# Editing a nanobody against the 4-vinyl reductase 4VR from Hippea

Target sequence, possibly a single domain of 4VR: MDKKLKEVCLDVDTECVLSHICYRYAAMVMSGLVEALEYFGGKQGTKVLRRILAKRIPMEMMEAMEVDPSLLKKFTKEDISKLLPEMIKSKGGPDLSIDMLSDGQIKFTLNECHFLPYSKSKGFCNITAGLMLGFAQMLSGKPMDIEEIQTIAKGGENCVFIAKPKF

Starting nanobody sequence: QVQLQESGGGLVQAGGSLRLSCAASGNTLYIDTVGWYRQAPGKEREFVAGIEDIQTFYADSVKGRFTISRDNAKNTVYLQMNSLKPEDTAVYYCAASDDYDDKNYWGQGTQVTVSS

The predicted pose of the binder on its target:
Amino acid sequence: MDKKLKEVCLDVDTECVLSHICYRYAAMVMSGLVEALEYFGGKQGTKVLRRILAKRIPMEMMEAMEVDPSLLKKFTKEDISKLLPEMIKSKGGPDLSIDMLSDGQIKFTLNECHFLPYSKSKGFCNITAGLMLGFAQMLSGKPMDIEEIQTIAKGGENCVFIAKPKF
Amino acid sequence: QVQLQESGGGLVQAGGSLRLSCAASGNTLYIDTVGWYRQAPGKEREFVAGIEDIQTFYADSVKGRFTISRDNAKNTVYLQMNSLKPEDTAVYYCAASDDYDDKNYWGQGTQVTVSS
């Protein structure tokens, strides 16, 4: 472990230093990749990013949280929308709430941004949007669009995303 | 402008099969998602199946019986409907989403009737 790395970590133990380096490195790489997608692909590039994340992340997150798939069969989609924020929070994720709206829209509210401590790039809002889109498609079972209403990184009090059916 | 044309509907006995086609024409370069909706008389229009890139989506009522697929060379999306039930009787609409202008396009619909 590099001695200088221990000096920048608020918790000076080796686990803290490794975690800080890993998160900052990941945030830096993700920031650069999102910026590259925006530079070369514009609006279409960020849409592709959101769709890729929406396809891959919900199942990989559930597996990483060690959720038994057979337990999911016991719950309605409404129940899952209430359980998922609690599971995420219990594993150290952000304070999330999910509201299933009457017109088939789904509202995601995050009261904190876990990317800001590691990167000042606002491109992370596209990563969060992709994650929320993935949850929206899992909950609805149909193709959805995601709209960023406001985010903490861009001066909002919280992050709000609304997913709606594509059609 | 994108135009969608459904075909392949008709009358079929319960347990039978039909294949619906949705042919897209016009400025289709930015068409990303194509889906099928259906509407039975007196009911709200409901989602049936969708395809976005290679990812497929199915309503619970049709999983295992219906298969959506895409032929990009022909700008055509197919809905293979197997093990048809009387409850599948409806007008089936093709819909497409254009990423460039964020507009949705709908076909005129094709009738599917499943007799007992």
């Amino acid at each position: 472990m590099d001695k200088k790395l221990k000096e920048v970590c608020l918790d000076v133990d080796t686990e803290c230093v490794l975690s800080h380096i890993c998160y900052r490195y990941a945030a830096m790489v993700m920031s650069g990749l999102v910026e590259a997608l925006e530079y070369f692909g514009g609006k279409q590039g960020t849409k592709v990013l959101r769709r890729i994340l929406a396809k891959r992340i919900p199942m990989e997150m559930m597996e990483a949280m060690e959720v038994d798939p057979s337990l999911l069969k016991k719950f309605t989609k409404e129940d899952i929308s209430k359980l998922l924020p609690e599971m995420i929070k219990s594993k150290g994720g952000p304070d999330l709430s999910i509201d299933m709206l009457s017109d088939g829209q789904i509202k995601f509210t995050l009261n904190e941004c876990h990317f800001l401590p590691y990167s000042k790039s606002k491109g992370f809002c596209n990563i969060t949007a992709g994650l929320m889109l993935g949850f929206a498609q899992m909950l609805s079972g149909k193709p959805m669009d995601i709209e960023e209403i406001q985010t903490i990184a861009k001066g909002g009090e919280n992050c709000v995303f609304i997913a709606k059916p594509k059609f | 402008q994108v135009q969608l044309q459904e075909s392949g509907g008709g009358l079929v006995q319960a347990g039978g099969s039909l294949r619906l086609s949705c042919a897209a024409s016009g400025n289709t370069l930015y068409i990303d998602t194509v889906g099928w909706y259906r509407q039975a008389p007196g009911k709200e229009r409901e989602f049936v199946a969708g395809i976005e890139d290679i990812q497929t989506f199915y309503a619970d009522s049709v999983k295992g019986r219906f298969t959506i697929s895409r032929d990009n060379a022909k700008n055509t999306v197919y809905l293979q409907m197997n093990s048809l039930k009387p409850e599948d009787t409806a007008v089936y609409y093709c819909a497409a989403s254009d990423d460039y202008d964020d507009k949705n396009y709908w076909g005129q619909g094709t009738q599917v009737t499943v007799s007992s």

The site on the target combined a basic helical stretch (Lys43, Lys47, Arg51, Lys55), a patch formed by Gln137 and the Gly141–Pro143 loop, and the terminal Lys166 and Phe167. Numbering is sequential along each chain and follows no antibody scheme. All structures and binding effects were computed, and none was measured.

## The CDR loops and the basic helix

Round 1 changed binder Gly35 to Arg and Asp99 to Tyr. Gly35 in CDR1 had grazed target Phe167, while Asp99 in CDR3 had a salt bridge to target Arg51 and a backbone hydrogen bond to Lys47. The pair came out far behind the starting design in the prediction. No reliable pose emerged, so neither edit could be singled out.

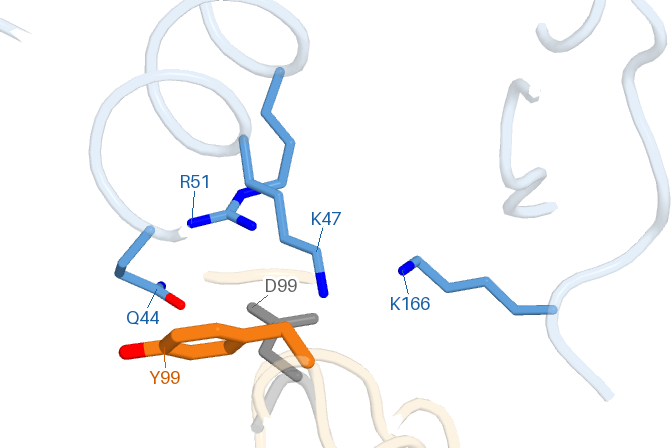
Asp99 to Tyr is overlaid on the earlier pose near target Lys47 and Arg51, with the old side chain gray, the new orange and the target blue. In every panel, a dashed line is a polar contact in that particular model; some don't hold up in repeat predictions, and the text doesn't count them.

Round 2 combined Asp99 to Asn with Gly50 to Ser, at a CDR2 position just brushing target Pro143. The prediction was essentially unchanged, and the starting design stayed. Ser50 packed against Pro143, Asn99 traded the aspartate's contacts for a backbone hydrogen bond to target Gln44, and binder Glu52 stopped packing against target Arg51. The salt bridge from position 99 seemed dispensable, unless the serine compensated.

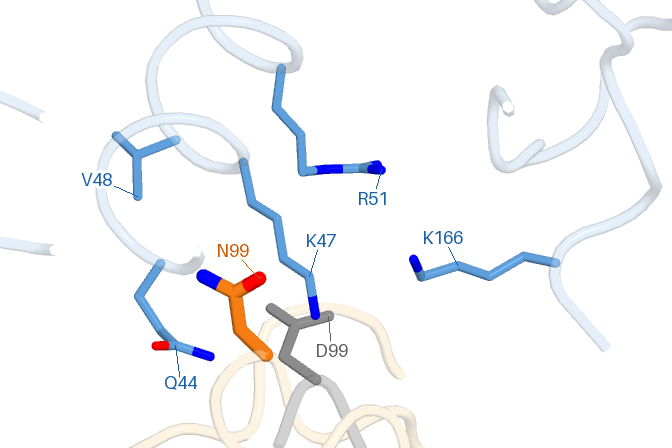
Asp99 to Asn is shown with target Gln44, Lys47 and Arg51.

Round 3 changed Gln55 to Glu in CDR2 and Ala96 to Val in CDR3. The glutamine had rested against target Lys55, and the alanine had skimmed target Phe167. Together the edits were computed to be unfavorable. Glu55 hardly reached Lys55 despite the opposite charge, Val96 gained nothing, and binder Asp99 lost its hydrogen bond to target Lys47. The lost contacts may explain the decline.

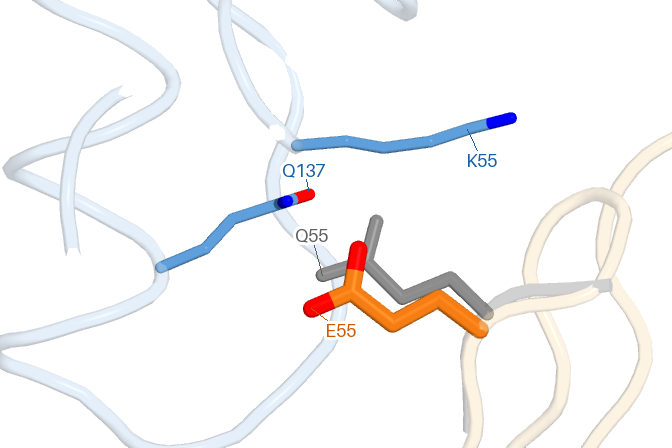
Gln55 to Glu appears beside target Lys55 and Gln137.

## The target's terminus and neighboring surfaces

Round 4 changed Leu29 to Arg in CDR1, where there was no stable target contact, and Ser97 to Phe in CDR3, against target Phe167. The variant came out ahead in the prediction and became the running best. Phe97 packed against target Asp145, Lys166 and Phe167, while Arg29 found no steady partner. Binder Thr33 gained a hydrogen bond to Lys166, though binder Asp102 now lay near the like-charged Asp145. Broader aromatic packing was the likeliest cause, but the edits were not separated.

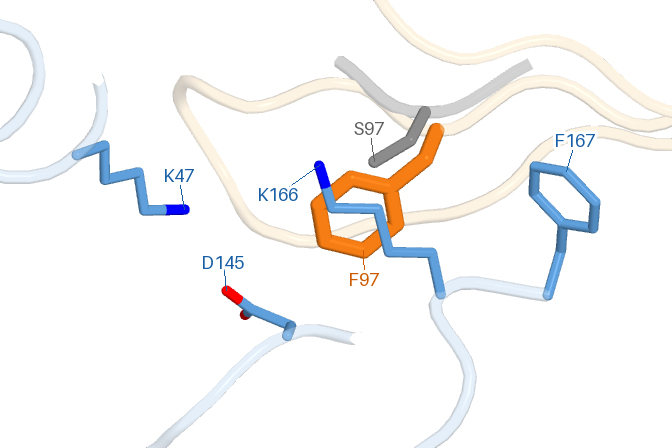
Ser97 to Phe is shown with target Asp145, Lys166 and Phe167.

Round 5 paired Phe97 to Met, at that new contact, with Phe57 to Ile. In CDR2, Phe57 had covered target Gln137, Gly141, Lys142 and Pro143. The computed effect was strongly unfavorable. The complex could not be modelled with confidence, perhaps because two packing rings were removed at once.

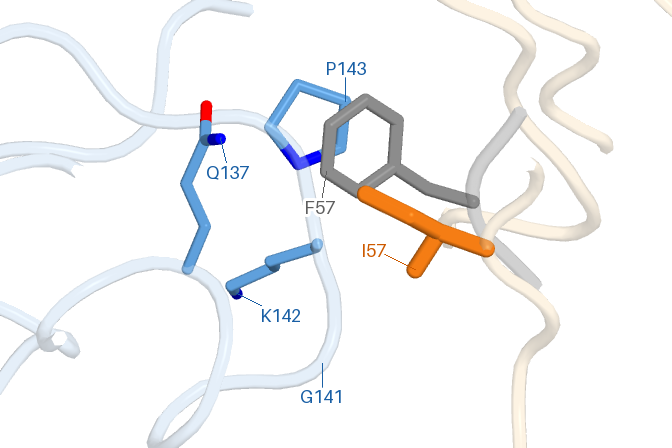
Phe57 to Ile is shown with target Gln137 and Gly141–Pro143.

Round 6 made one CDR1 edit, Asp32 to His, replacing a salt-bridge partner of target Arg51. The prediction put it ahead, and it was carried forward. His32 lay against Arg51, binder Asp99 gained packing with target Lys47, and binder Tyr100 lost packing with target Gln44. Histidine can stack on arginine, which may have been worth more than another acid beside an arginine that already had acidic partners.

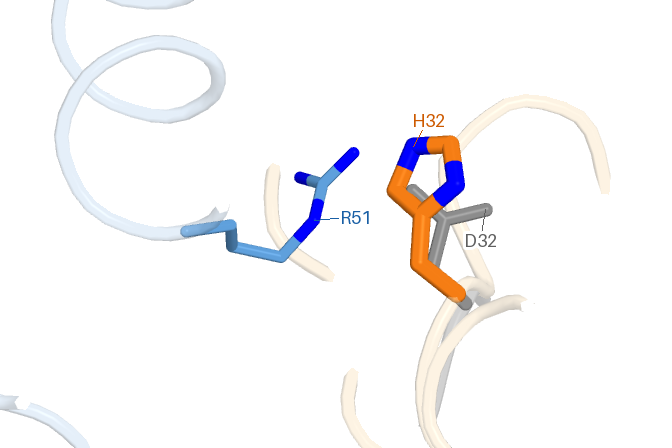
Asp32 to His appears next to target Arg51.

Round 7 changed Tyr30 to Phe, a CDR1 position lying against target Gln44, and Gly50 to Arg, at the edge of target Pro143. This design fell far behind the running best in the prediction. Phe30 kept its contact and Arg50 packed against Pro143. Binder Asp53 and Asp99 gained contacts with target Val48 and Lys43, but binder His32 lost its packing with target Arg51, as did binder Thr33 with target Pro143 and Lys166. The bulky arginine may have shifted the binder.

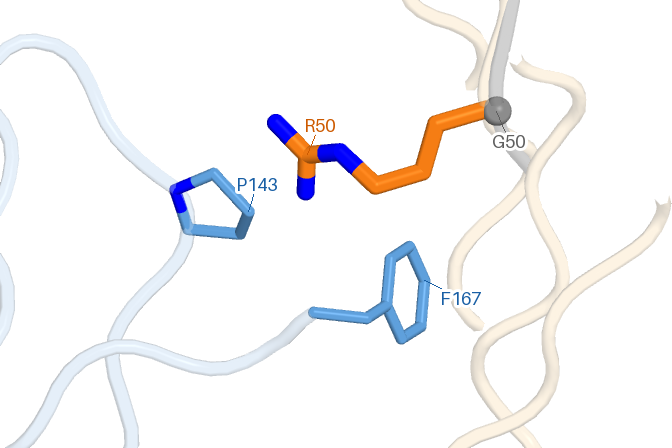
Gly50 to Arg is shown near target Pro143 and Phe167, with the old binder overlaid on the new pose.

Round 8 changed Val34 to Trp in CDR1, which scarcely met target Phe167, and Phe97 to Tyr, against target Asp145, Lys166 and Phe167. The result was level in the prediction and was not kept. Tyr97 retained the packing and hydrogen-bonded to Asp145, while Trp34 stayed marginal. Binder Ile54 gained contact with target Lys55, but binder Tyr37 lost a hydrogen bond to the Phe167 backbone, so gains and losses may have cancelled.

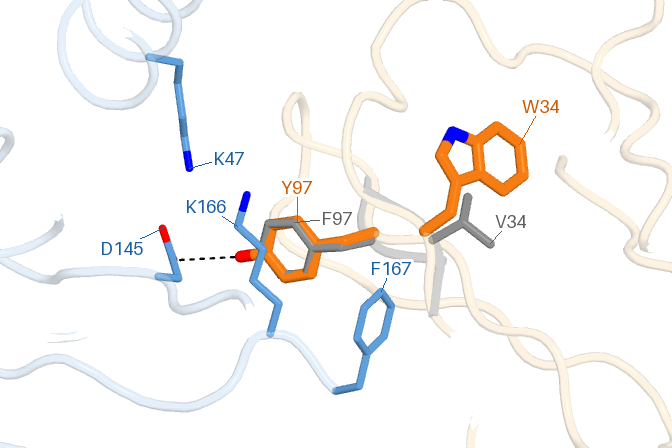
Phe97 to Tyr and Val34 to Trp are shown with target Asp145, Lys166 and Phe167.

## CDR2 and the base of CDR3

Round 9 changed binder Asp53 to Phe and Phe57 to Leu. Asp53 had formed salt bridges with target Arg51 and Lys55, and Phe57 had covered the patch around target Pro143. The pair was computed to be highly unfavorable. No dependable pose was found, and losing either the charge or the ring could have contributed.

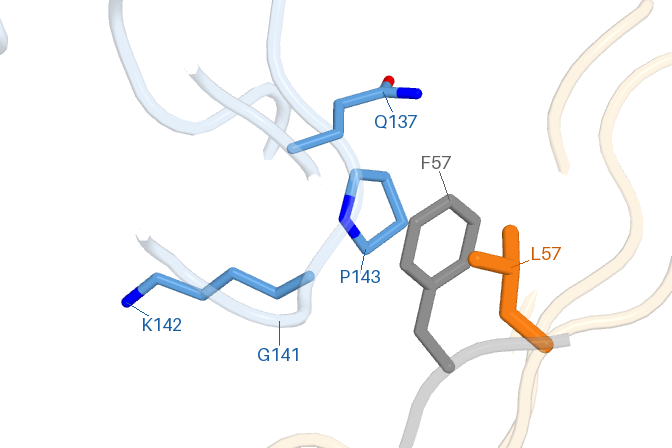
Phe57 to Leu appears with target Gln137 and Gly141–Pro143.

Round 10 changed binder Ala96 to Arg and Asp99 to Ala. Ala96 had grazed target Phe167, while Asp99 by then contacted target Gln44 and Lys47 and formed salt bridges with Arg51 and Lys166. The prediction placed the variant far behind. It yielded no trustworthy pose, though adding a positive charge and removing a negative one plausibly suited this basic site poorly.

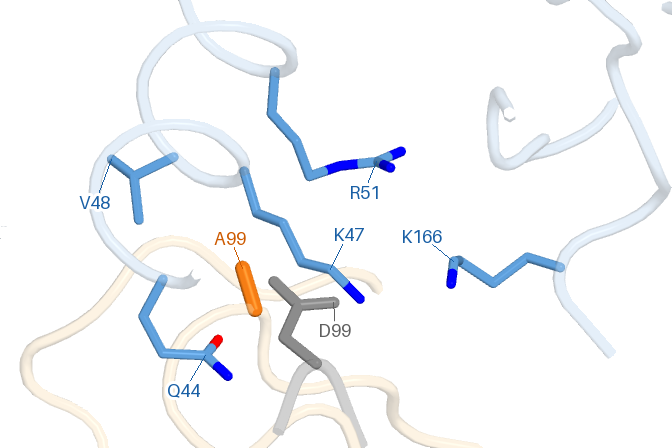
Asp99 to Ala is shown with target Gln44, Lys47, Arg51 and Lys166.

Round 11 tested Phe57 to Leu alone, replacing the ring that spanned target Gln137 and Gly141–Pro143. It came out behind in the prediction. Leu57 reached only Lys142 and Pro143, suggesting that a smaller hydrophobic group could not match the ring's breadth.

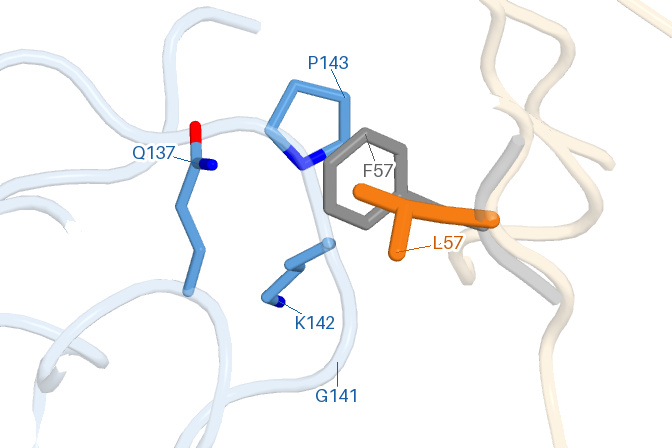
Phe57 to Leu is drawn beside target Gln137 and Gly141–Pro143.

Round 12 changed Ala96 to Ile, on the fringe of target Phe167. The edit was computed to be neutral and was not kept. Ile96 remained peripheral. This tolerance of a branched side chain hinted that the decline in round 3 owed more to Glu55 than to Val96.

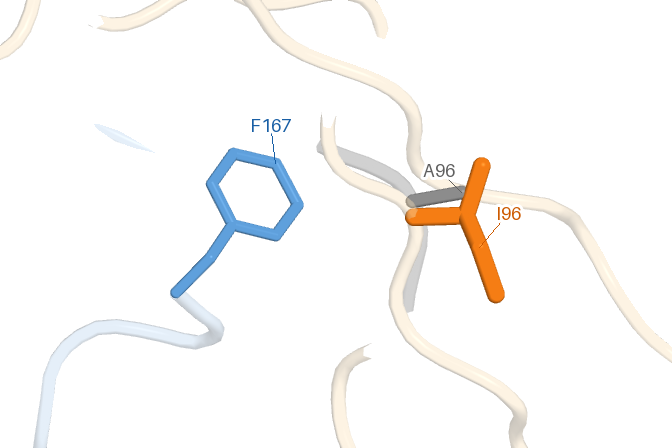
Ala96 to Ile appears near target Phe167.

## Contacts with the helix, Phe167 and the Pro143 loop

Round 13 changed Ile54 to Asp in CDR2 and Tyr100 to Asp in CDR3. Ile54 had no lasting target contact, and Tyr100 only brushed target Lys43 and Gln44. The pair was computed to be favorable and became the running best. Asp54 formed a salt bridge with target Lys55, and Asp100 made a backbone hydrogen bond to Lys43. Both acids plausibly complemented the basic helix, though their separate shares were unknown.

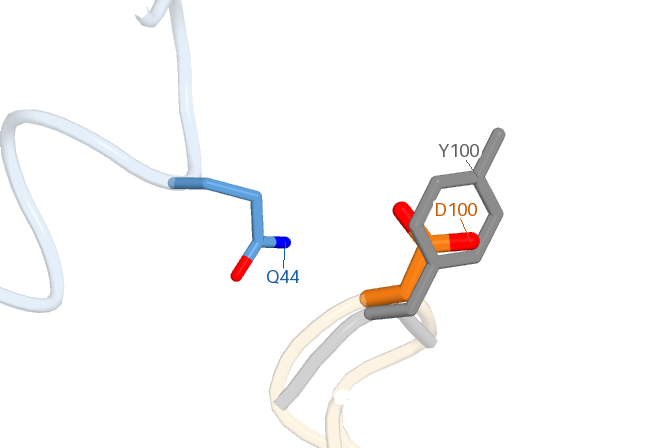
Tyr100 to Asp is shown with target Gln44.

Round 14 changed Ala95 to Tyr, where CDR3 sat against target Phe167. The prediction left it behind the running best. Tyr95 still met Phe167, but binder Phe97 no longer packed there, suggesting that the two rings competed for space.

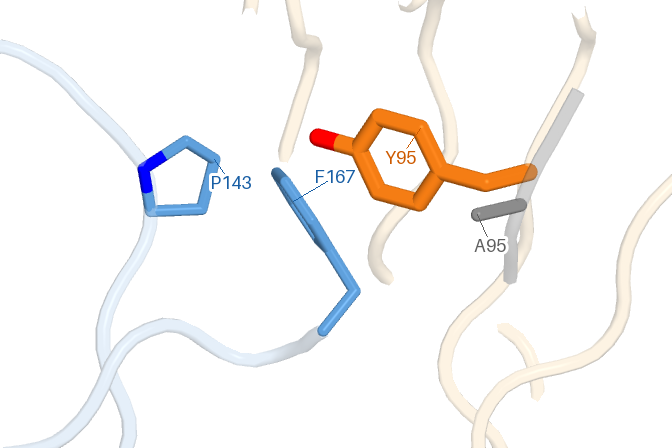
Ala95 to Tyr appears with target Pro143 and Phe167.

Round 15 combined Asp54 to Glu, at the salt bridge to target Lys55, with Phe57 to Asp, over the patch around target Pro143. The design came out far behind in the prediction. Glu54 held no steady contact, and Asp57 touched only target Gly141 and Lys142. Both losses probably mattered.

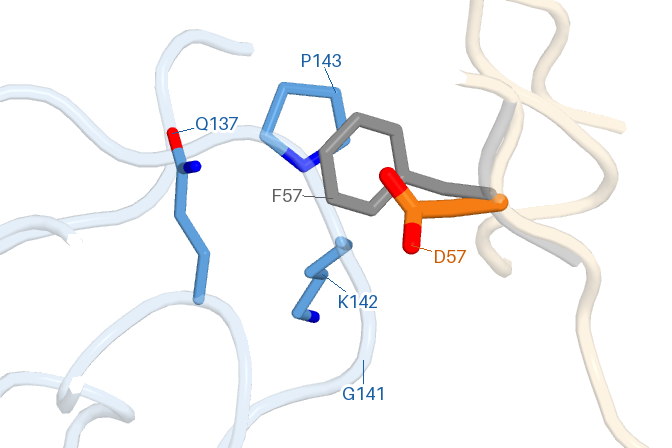
Phe57 to Asp is shown with target Gln137 and Gly141–Pro143.

Round 16 changed Phe57 to Gln over the same patch and was computed to be unfavorable. Gln57 kept the three loop contacts but missed target Gln137, again suggesting that a broad ring fitted this surface better.

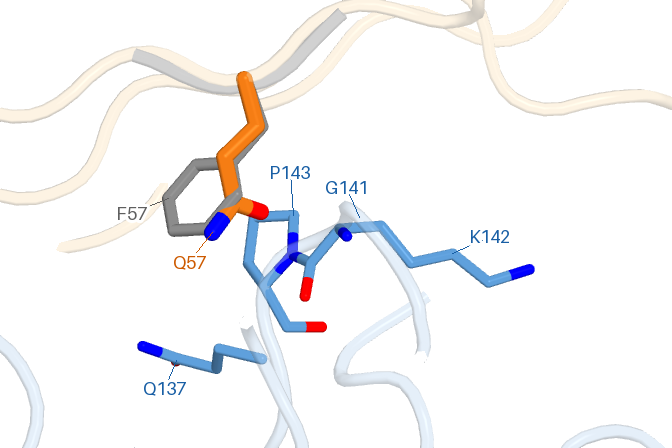
Phe57 to Gln is drawn with target Gln137 and Gly141–Pro143.

## The interface as a whole

The best design came from round 13 and stood far ahead of the start in the prediction, with a confidently modelled interface. It carried Leu29 to Arg, Asp32 to His, Ile54 to Asp, Ser97 to Phe and Tyr100 to Asp.

Final sequence: QVQLQESGGGLVQAGGSLRLSCAASGNTRYIHTVGWYRQAPGKEREFVAGIEDDQTFYADSVKGRFTISRDNAKNTVYLQMNSLKPEDTAVYYCAAFDDDDDKNYWGQGTQVTVSS

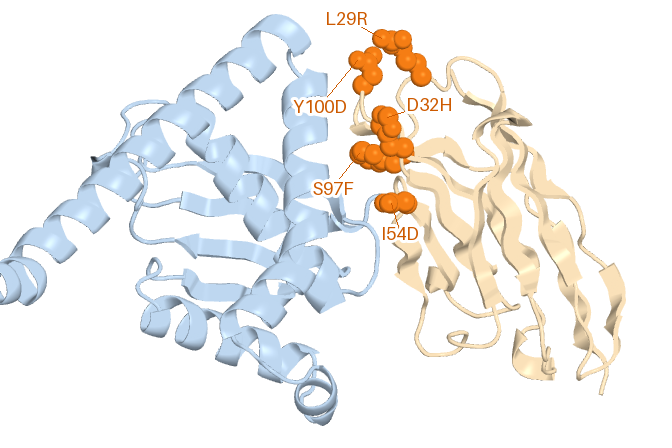
The final complex is shown with the target pale blue, the binder pale orange and the changed side chains as orange spheres.

The predictions favored two aromatic contacts from the binder. Phe57 covered target Gln137 and the Pro143 loop, and every design replacing it fell behind. Phe or Tyr at position 97 covered target Asp145, Lys166 and Phe167, with binder Thr33, Tyr37, Trp106 and a small Ala95 also surrounding Phe167.

Along the basic helix, the predictions favored His over Asp at binder position 32, and designs whose acids reached a partner, as Asp53, Asp54, Asp99 and Asp102 did through salt bridges and Asp100 through a backbone hydrogen bond. Negative charge alone appeared insufficient, since Glu at 54 or 55 formed no salt bridge. The predictions argued against a bulky ring at 95 and, less certainly because the edits came in pairs, against Arg at 35, 50 or 96.